# Editing an antibody Fv against a bacterial MmcQ/YjbR family DNA-binding protein

Target sequence: MDGDQVRNWLRGQPGASETTPFGPDALVYKVGGKMFAVTPLDGSTVTLKCDPGWASVLRAQHSQITPGYHTNKRHWNTVRIDAALPSDLVLEMLEHSYTLVVDSLSRPARSRLRSSS

Starting Fv: VH: EVQLVESGGDLVKPGGSLKLSCAASGFTLEDYEVSWVRQTPDKRLEWVATISQGDKKQYYPDTVKGRFTISRDNAKNTLYLQMSSLKSEDTAMYYCTRDLEIGEFLLYALAYWGQGTSVTVSS VL: NIMMTQSPSSLAVSAGEKVTMNCKSSQSVKPSMFFRNDLAWYQQKPGQSPKLLIYWISYRHSGVPDRFTGSGSGTDFTLTISSVQTEDLAVYYCHQNTGDGRITFGGGTKLEIK

This is the structural model for those sequences.
């Protein structure tokens, strides 16, 4: 997956919003008011929420996956978007981040997402 | 709430050693970059040491490198500064500090400070 | 090695007056979510620990009154207090933080109220 494909996937998620709360150089993706992804405009990386156990395994197996920059490193990974990572792994990490954040939402917020999808 | 409480400051002779502690509560110390900053008698602030999340890297200015060691005990949620070969210019109030966090972002501005612990190096 | 210079070293004003103090760095500042290079301002009242006022050049920390404004770009930055209150008596410090873990403070500006 390239940077454009990643951003298109992020924008396409139910209830997703794209904002720039820290200036124009960083795109922040939220669902239910909570962040699930951050990416630079050039699409060179994506920072994603991750289960701490899996985050540690991913970092050990792939040099492209590092602790999240400007984030709690137990729960966030920064993923370099290049041709070296399998597209199905990148997609799995994207889906995992979105799912973790949706599962953390209040019942009213989750219900709103399901009815709008 | 986030709290930082320094202890272990004392009067020490030149060439001596001292270990400072900073007890952290309200957050998991291992998940943050934390620093020691000192304030000398002339009121200047001077950075002394930083330890990265997960203890991967430690940083020091040249003025203390080789003499000071930052560490933490994650089981006790406590930060340490081991000082050796102490000099009169190490006389200061020593603060431990933690970075600002907004919406799970760490912004590396020193938002939390303890009350400080006083170190005097004098013969 | 970053050098931070603050001016003036001290000033005295009457309550209600506007105050501007300056901070100059030997290295350009550009805050980003993808690297560390930022500038912050701190207030230290007599007998207290330093307190964060401004981060990322211009963002007010929670609880900081809106009379405090940070501005600037490149190597030149200012802290402005639009209408000084008596409780603003303090020393003000600027600070730059970089990706190599280096933290540098300015020498401070002491604000006194007449």

The site on this MmcQ/YjbR protein combines strand residues, including Ala26, Met35, Val38, Lys49 and Trp76, with loops around Phe22 and from Tyr69 to Arg74. Binder residues always carry VH or VL, and all others belong to the target. Numbering is sequential along each chain. Every structure and outcome here is computed, not measured in an assay. The starting Fv is the first running best.

## VH Glu104 to arginine

Does arginine in place of VH Glu104 leave binding unchanged?

Prediction: No, binding falls sharply. This CDR-H3 glutamate forms a salt bridge with Lys49, and both hydrogen-bonds to and rests against Trp76. Arginine probably brings like charges together, although the variant cannot be placed reliably on the target.

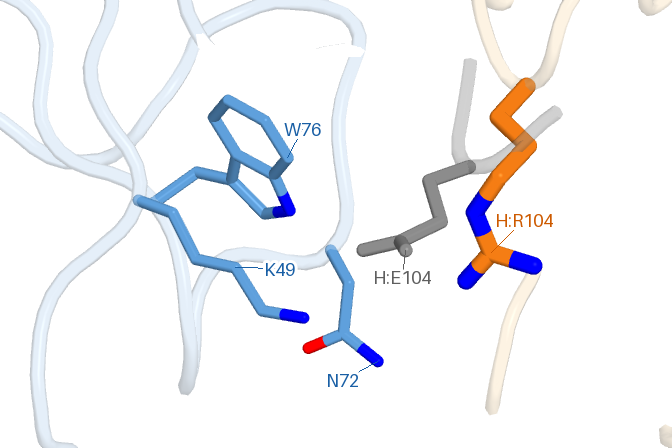
Arginine (orange) in place of VH Glu104 (gray), with target Lys49, Asn72 and Trp76 (blue). Only one of the repeated predictions is pictured each time, with dashes for its possible hydrogen bonds; the text goes by what most predictions agree on, which may be fewer bonds.

## VH Phe105 to glutamate

Does glutamate in place of VH Phe105 make the binder stickier?

Prediction: No, far less sticky. The CDR-H3 phenylalanine nestles among Phe22, Met35, Val38, His70 and Thr71. The variant's binding geometry is uncertain, but burying a charge in this largely hydrophobic pocket is probably costly.

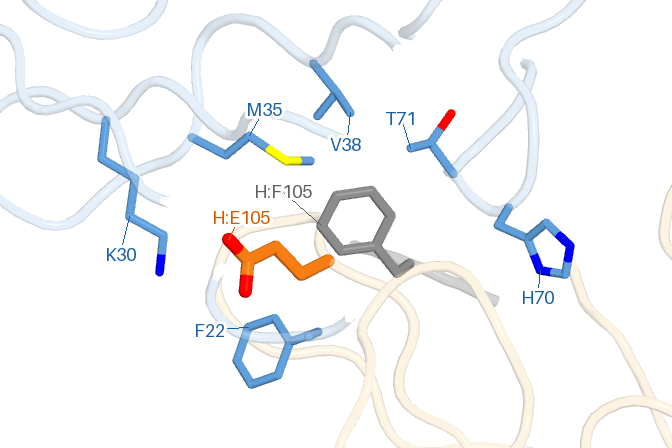
Glutamate in place of VH Phe105, with target Phe22, Met35 and Val38.

## VL Ser32 to tyrosine

Does tyrosine in place of VL Ser32 bring stronger binding than that of the running best?

Prediction: No, binding weakens. The CDR-L1 serine hydrogen-bonds to His70 through its backbone. A bulky ring may disturb that loop arrangement, though there is no dependable structure to confirm it.

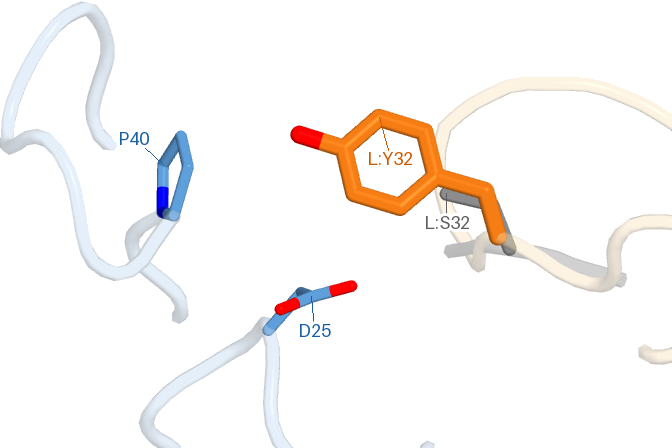
Tyrosine in place of VL Ser32, with target Asp25 and Pro40.

## VH Phe105 to leucine

Would the binder do better or worse with leucine in place of VH Phe105?

Prediction: Neither, it should be similar. Leucine keeps Phe22 and Met35 but gives up Val38, His70 and Thr71, and VL Phe35 loses its backbone hydrogen bond to His70. An aromatic ring therefore seems dispensable here. The starting Fv remains the running best.

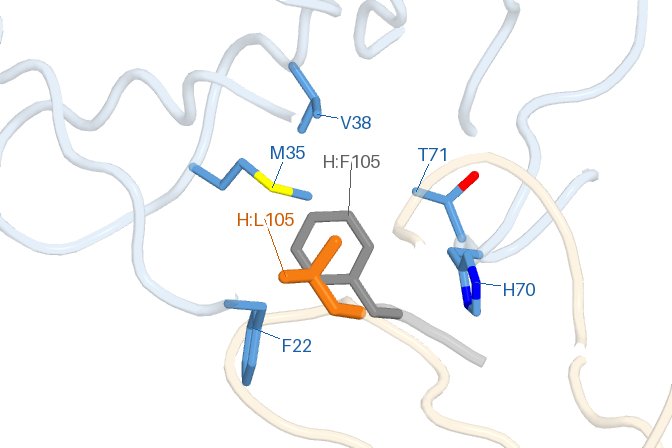
Leucine in place of VH Phe105, with target Phe22, Met35 and His70.

## VH Phe105 to isoleucine

Suppose you could order the variant with isoleucine in place of VH Phe105. Does it bind better or worse than the running best?

Prediction: Better, and the edit is carried forward. Like leucine, isoleucine touches Phe22 and Met35, and the VL Phe35 bond to His70 is lost. This time, however, the VL Met33 backbone gains a hydrogen bond to His70. Isoleucine branches closer to the backbone, which may let the neighboring loops settle more favorably.

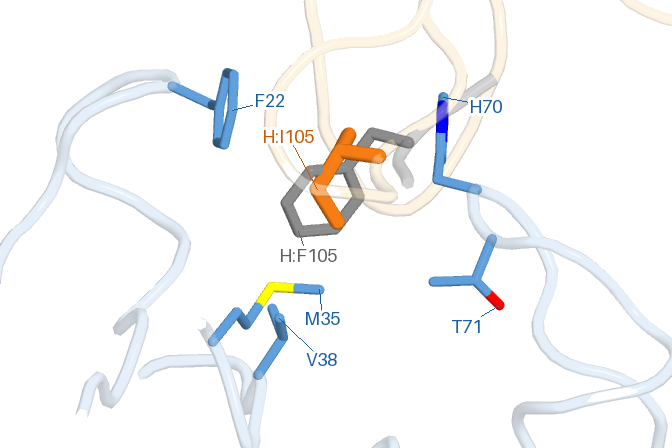
Isoleucine in place of VH Phe105, with target Phe22, Met35 and His70.

## VH Glu104 to arginine, beside VH Ile105

Does arginine in place of VH Glu104 now leave binding unchanged?

Prediction: No, binding again drops steeply. Glutamate still engages Lys49 and Trp76 in the running best, while the arginine variant has no reliable placement. The new neighbor apparently does not relieve the charge mismatch.

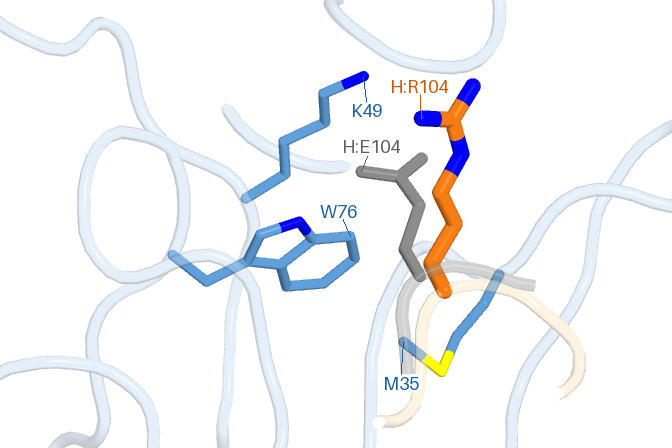
Arginine in place of VH Glu104, with target Met35, Lys49 and Trp76.

## VL Phe34 to methionine

Does methionine in place of VL Phe34 make the binder stickier?

Prediction: Yes, stickier, and the edit is kept. The CDR-L1 phenylalanine lies against Ala26, Thr39 and Pro40. Methionine retains these and adds Val38 and Tyr69, perhaps because a flexible chain follows the surface better. VH Glu104 gains contact with Met35 but loses its Lys49 salt bridge and Trp76 hydrogen bond, and VH Tyr108 loses a hydrogen bond to the Tyr69 backbone. The added packing seems to outweigh these losses.

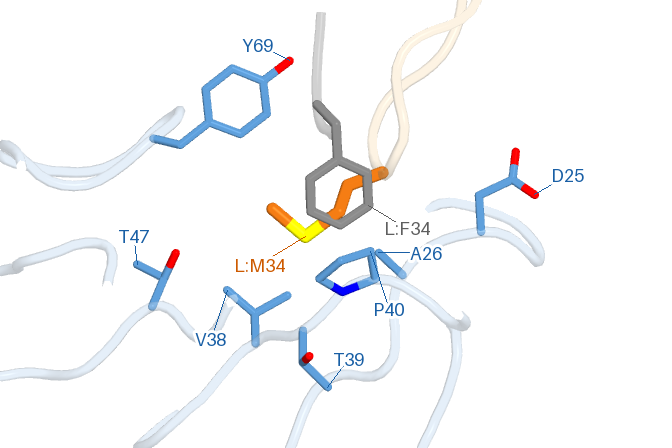
Methionine in place of VL Phe34, with target Ala26, Val38, Pro40 and Tyr69.

## VH Glu104 to tryptophan

Does tryptophan in place of VH Glu104 strengthen binding beyond the running best?

Prediction: No, binding weakens. Glutamate now rests against Met35 and Trp76, whereas tryptophan touches Lys49, Asn72, His75 and Trp76. Elsewhere, VL Tyr59 loses its hydrogen bond to the Gly23 backbone. As with arginine, a large side chain without negative charge seems ill suited beside Lys49.

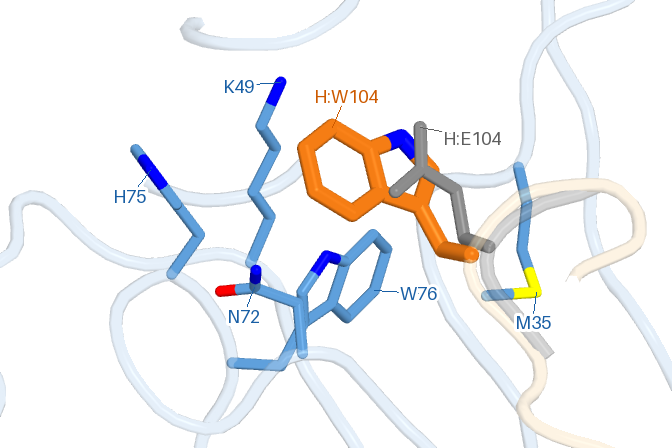
Tryptophan in place of VH Glu104, with target Lys49, His75 and Trp76.

## VL Tyr59 to leucine

Would binding be better or worse with leucine in place of VL Tyr59?

Prediction: Neither, it should be similar, so tyrosine stays. This CDR-L2 tyrosine hydrogen-bonds to the Gly23 backbone, while leucine makes no lasting contact. That bond apparently contributes little.

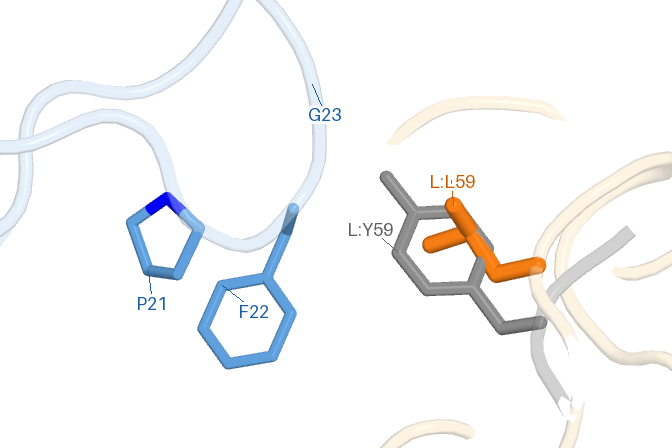
Leucine in place of VL Tyr59, with target Pro21, Phe22 and Gly23.

## VL Phe35 to asparagine

You are considering ordering the variant with asparagine in place of VL Phe35. Does it bind better or worse than the running best?

Prediction: Better, and it becomes the running best. The ring's contacts with Phe22, Ala26, Tyr69 and His70 give way to a hydrogen bond from the asparagine backbone to His70. VH Glu104 leaves Met35 and recovers its bonds to Lys49 and Trp76. VL Met33 gains Phe22, although VL Met34 loses Ala26 and Tyr69. Removing the ring may relieve crowding.

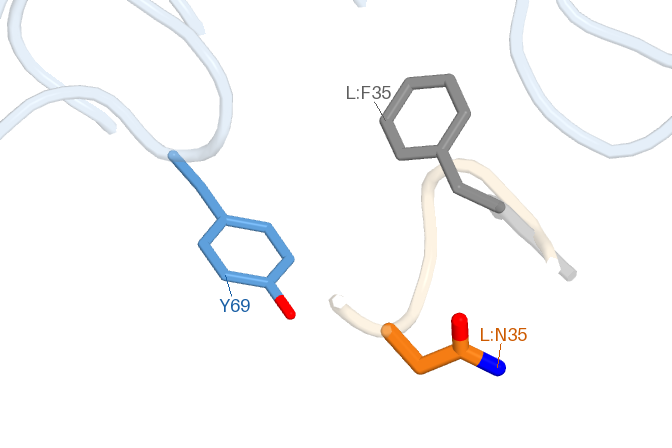
Asparagine in place of VL Phe35, with target Tyr69 and the old binder superimposed on the new pose.

## VL Met33 to proline

Does proline in place of VL Met33 leave binding unchanged?

Prediction: No, binding goes far down. Methionine spans Phe22, Ala26 and His70, and no trustworthy complex emerges for the variant. Proline has less reach and restricts the backbone, either of which could disrupt CDR-L1's fit.

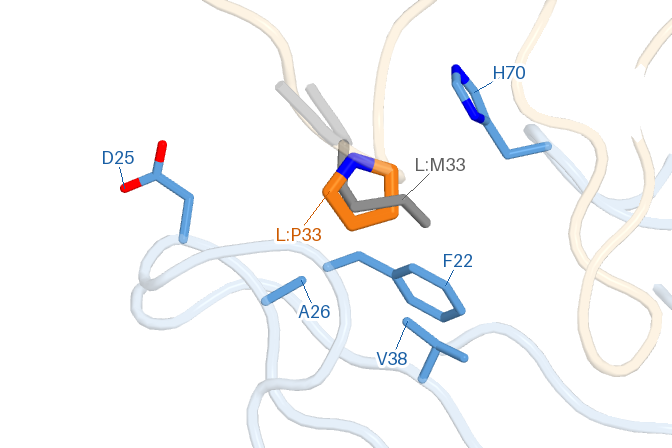
Proline in place of VL Met33, with target Phe22, Ala26 and His70.

## VH Gly103 to leucine, VH Leu106 to proline, VL Arg36 to glutamine

Is the binder stickier with leucine in place of VH Gly103, proline in place of VH Leu106 and glutamine in place of VL Arg36?

Prediction: No, much less sticky. VH Leu106 hydrogen-bonds through its backbone to His70 and lies against His70 and Thr71. Proline, which has no amide hydrogen, loses all of this. VH Leu103 reaches Phe22 and Lys30 where glycine only grazes Met35, and VL Gln36 drops a faint contact with Tyr69. VL Met33 trades His70 for Val38, while VH Asp31 loses Asn72 and VH Gln53 its bond to Lys73. Proline is a plausible cause, but the edits are not separated.

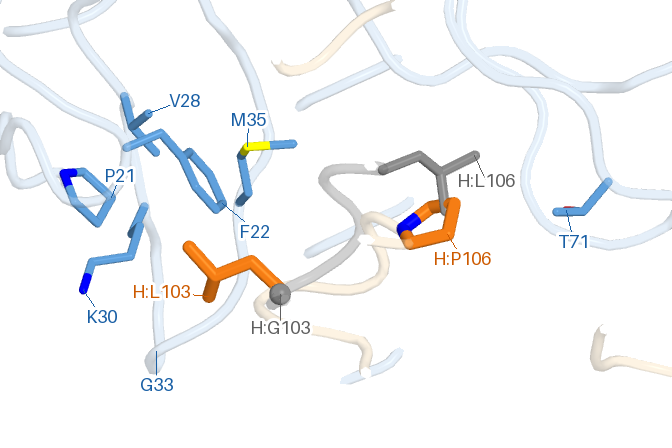
Proline in place of VH Leu106 and leucine in place of VH Gly103, with target Phe22, Lys30, Met35 and Thr71.

## VH Tyr108 to leucine

Does leucine in place of VH Tyr108 bring stronger binding than that of the running best?

Prediction: No, binding weakens greatly. Both side chains touch His70, although VL Met33 loses that contact in the variant. The tyrosine may brace the loops around His70, but the contacts do not fully explain so large a drop.

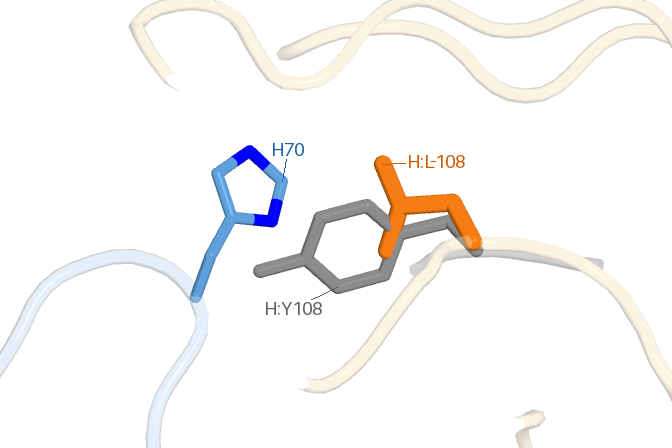
Leucine in place of VH Tyr108, with target His70.

## VH Gln53 to aspartate, VH Gly54 to tyrosine, VH Ile102 to valine

Would binding be better or worse with aspartate in place of VH Gln53, tyrosine in place of VH Gly54 and valine in place of VH Ile102?

Prediction: Better, and all three edits are carried forward. In CDR-H2, glutamine's hydrogen bonds to the Thr71 and Lys73 backbones are exchanged for aspartate's salt bridge with Lys73. Tyrosine lies against that same lysine, where glycine makes no lasting contact. Valine preserves the CDR-H3 contact with Phe22. VH Asp31 loses its packing against Asn72, and VH Glu104 its hydrogen bond to Trp76. Engaging Lys73 plausibly drives the gain, though no single edit can be credited.

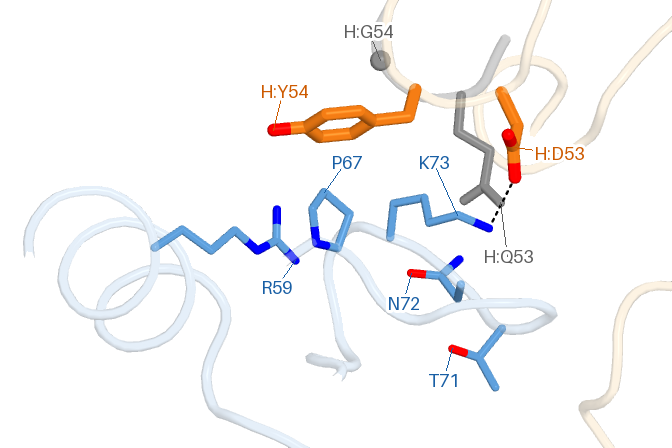
Aspartate in place of VH Gln53 and tyrosine in place of VH Gly54, with target Thr71, Asn72 and Lys73.

## VH Leu106 to isoleucine

If you order the variant with isoleucine in place of VH Leu106, should you expect better or worse binding?

Prediction: Neither, it is about the same, and leucine stays. Isoleucine preserves the backbone hydrogen bonds to His70 and the packing against His70 and Thr71, which probably explains the tolerance. Added contacts of VH Asp31 with Asn72 and VH Glu104 with Met35 bring no evident benefit.

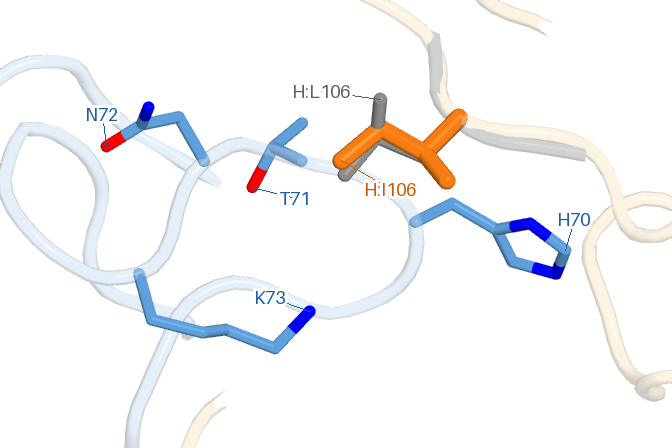
Isoleucine in place of VH Leu106, with target His70 and Thr71.

## VH Tyr54 to phenylalanine, VH Tyr108 to lysine, VL Arg36 to glycine

Is binding unchanged with phenylalanine in place of VH Tyr54, lysine in place of VH Tyr108 and glycine in place of VL Arg36?

Prediction: No, it falls sharply. VH Phe54 still meets Lys73, and VL position 36 only brushes the target either way. VH Lys108 loses the tyrosine's contact with His70, and VL Met33 and VL Asn35 lose their hold there too. New hydrogen bonds from VL Met34 to Tyr69 and VL Tyr59 to Pro21 do not compensate. The earlier leucine variant makes the loss of VH Tyr108 a likely contributor, without clearing the other edits.

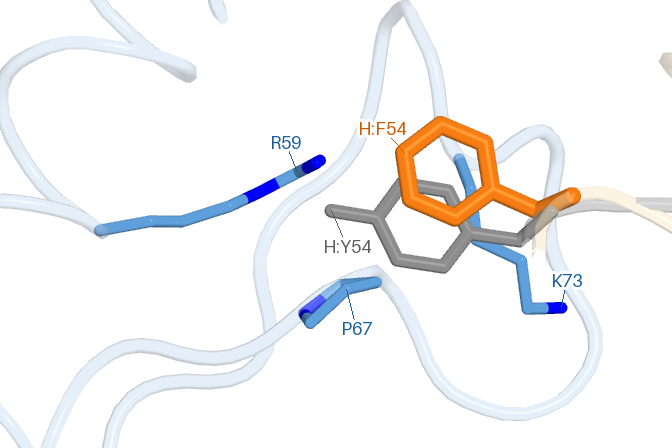
Phenylalanine in place of VH Tyr54, with target Arg59, Pro67 and Lys73.

## VH Glu30 to aspartate, VL Met33 to proline, VL Asn35 to phenylalanine

Is the binder stickier with aspartate in place of VH Glu30, proline in place of VL Met33 and phenylalanine in place of VL Asn35?

Prediction: No, far less sticky. Aspartate loses a marginal CDR-H1 contact with Arg74. Proline abandons Phe22, Ala26 and His70, merely skimming Asp25 and Tyr69. Phenylalanine covers the vacated residues and Tyr69 but lacks asparagine's backbone bond to His70. VL Met34 gains Ala26 and Thr39, while VH Leu107 loses Phe22. Earlier single edits disfavor both new VL residues, so both may contribute.

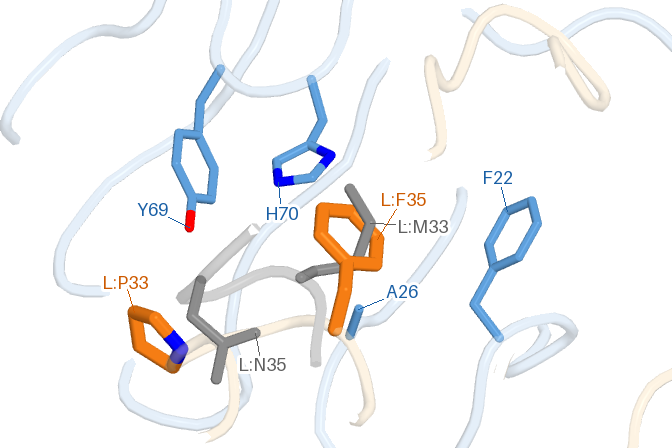
Proline in place of VL Met33 and phenylalanine in place of VL Asn35, with target Phe22, Ala26, Tyr69 and His70 and the old binder superimposed on the new pose.

## What this target wants from a binder

The best design overall: VH: EVQLVESGGDLVKPGGSLKLSCAASGFTLEDYEVSWVRQTPDKRLEWVATISDYDKKQYYPDTVKGRFTISRDNAKNTLYLQMSSLKSEDTAMYYCTRDLEVGEILLYALAYWGQGTSVTVSS VL: NIMMTQSPSSLAVSAGEKVTMNCKSSQSVKPSMMNRNDLAWYQQKPGQSPKLLIYWISYRHSGVPDRFTGSGSGTDFTLTISSVQTEDLAVYYCHQNTGDGRITFGGGTKLEIK

It carries VH Asp53, VH Tyr54, VH Val102, VH Ile105, VL Met34 and VL Asn35. Its interface is modelled with confidence, and its predicted binding is far better than that of the starting Fv.

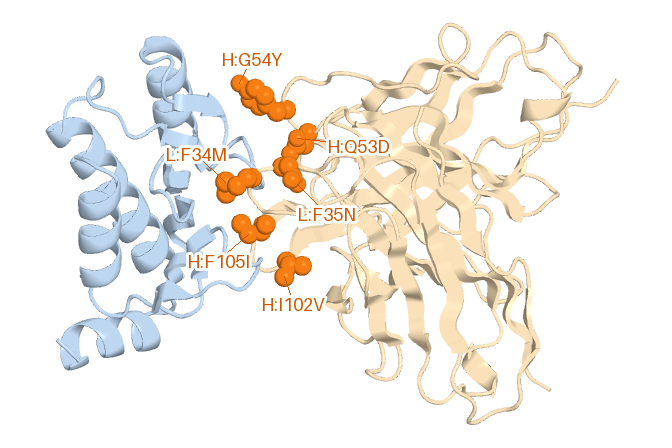
The final complex, with the target pale blue, the binder pale orange and side chains that differ from the start as orange spheres.

The predictions favor hydrophobic cover for Phe22, supplied by VH Val102, VH Ile105, VH Leu107, VL Met33 and VL Trp56. At VH position 105, isoleucine does better than phenylalanine or leucine. Around His70, they favor backbone hydrogen bonds from VL Asn35 and from leucine or isoleucine at VH position 106, with VH Tyr108 and VL Met33 alongside. In CDR-L1, flexible VL Met34 near Pro40 and small, polar VL Asn35 each outperform phenylalanine.

The target's basic residues appear to suit acidic partners. VH Asp31 pairs with Arg74, and VH Asp53 with Lys73, beside the ring of VH Tyr54. Glutamate is also the best residue tried at VH position 104, although its contacts fluctuate and are not a clear part of the final interface.

The predictions disfavor arginine or tryptophan in place of VH Glu104, glutamate in the pocket at VH position 105, tyrosine in place of VL Ser32, proline in place of VL Met33 and loss of the VH Tyr108 ring. Proline in place of VH Leu106, tried only in combination, is probably best avoided too.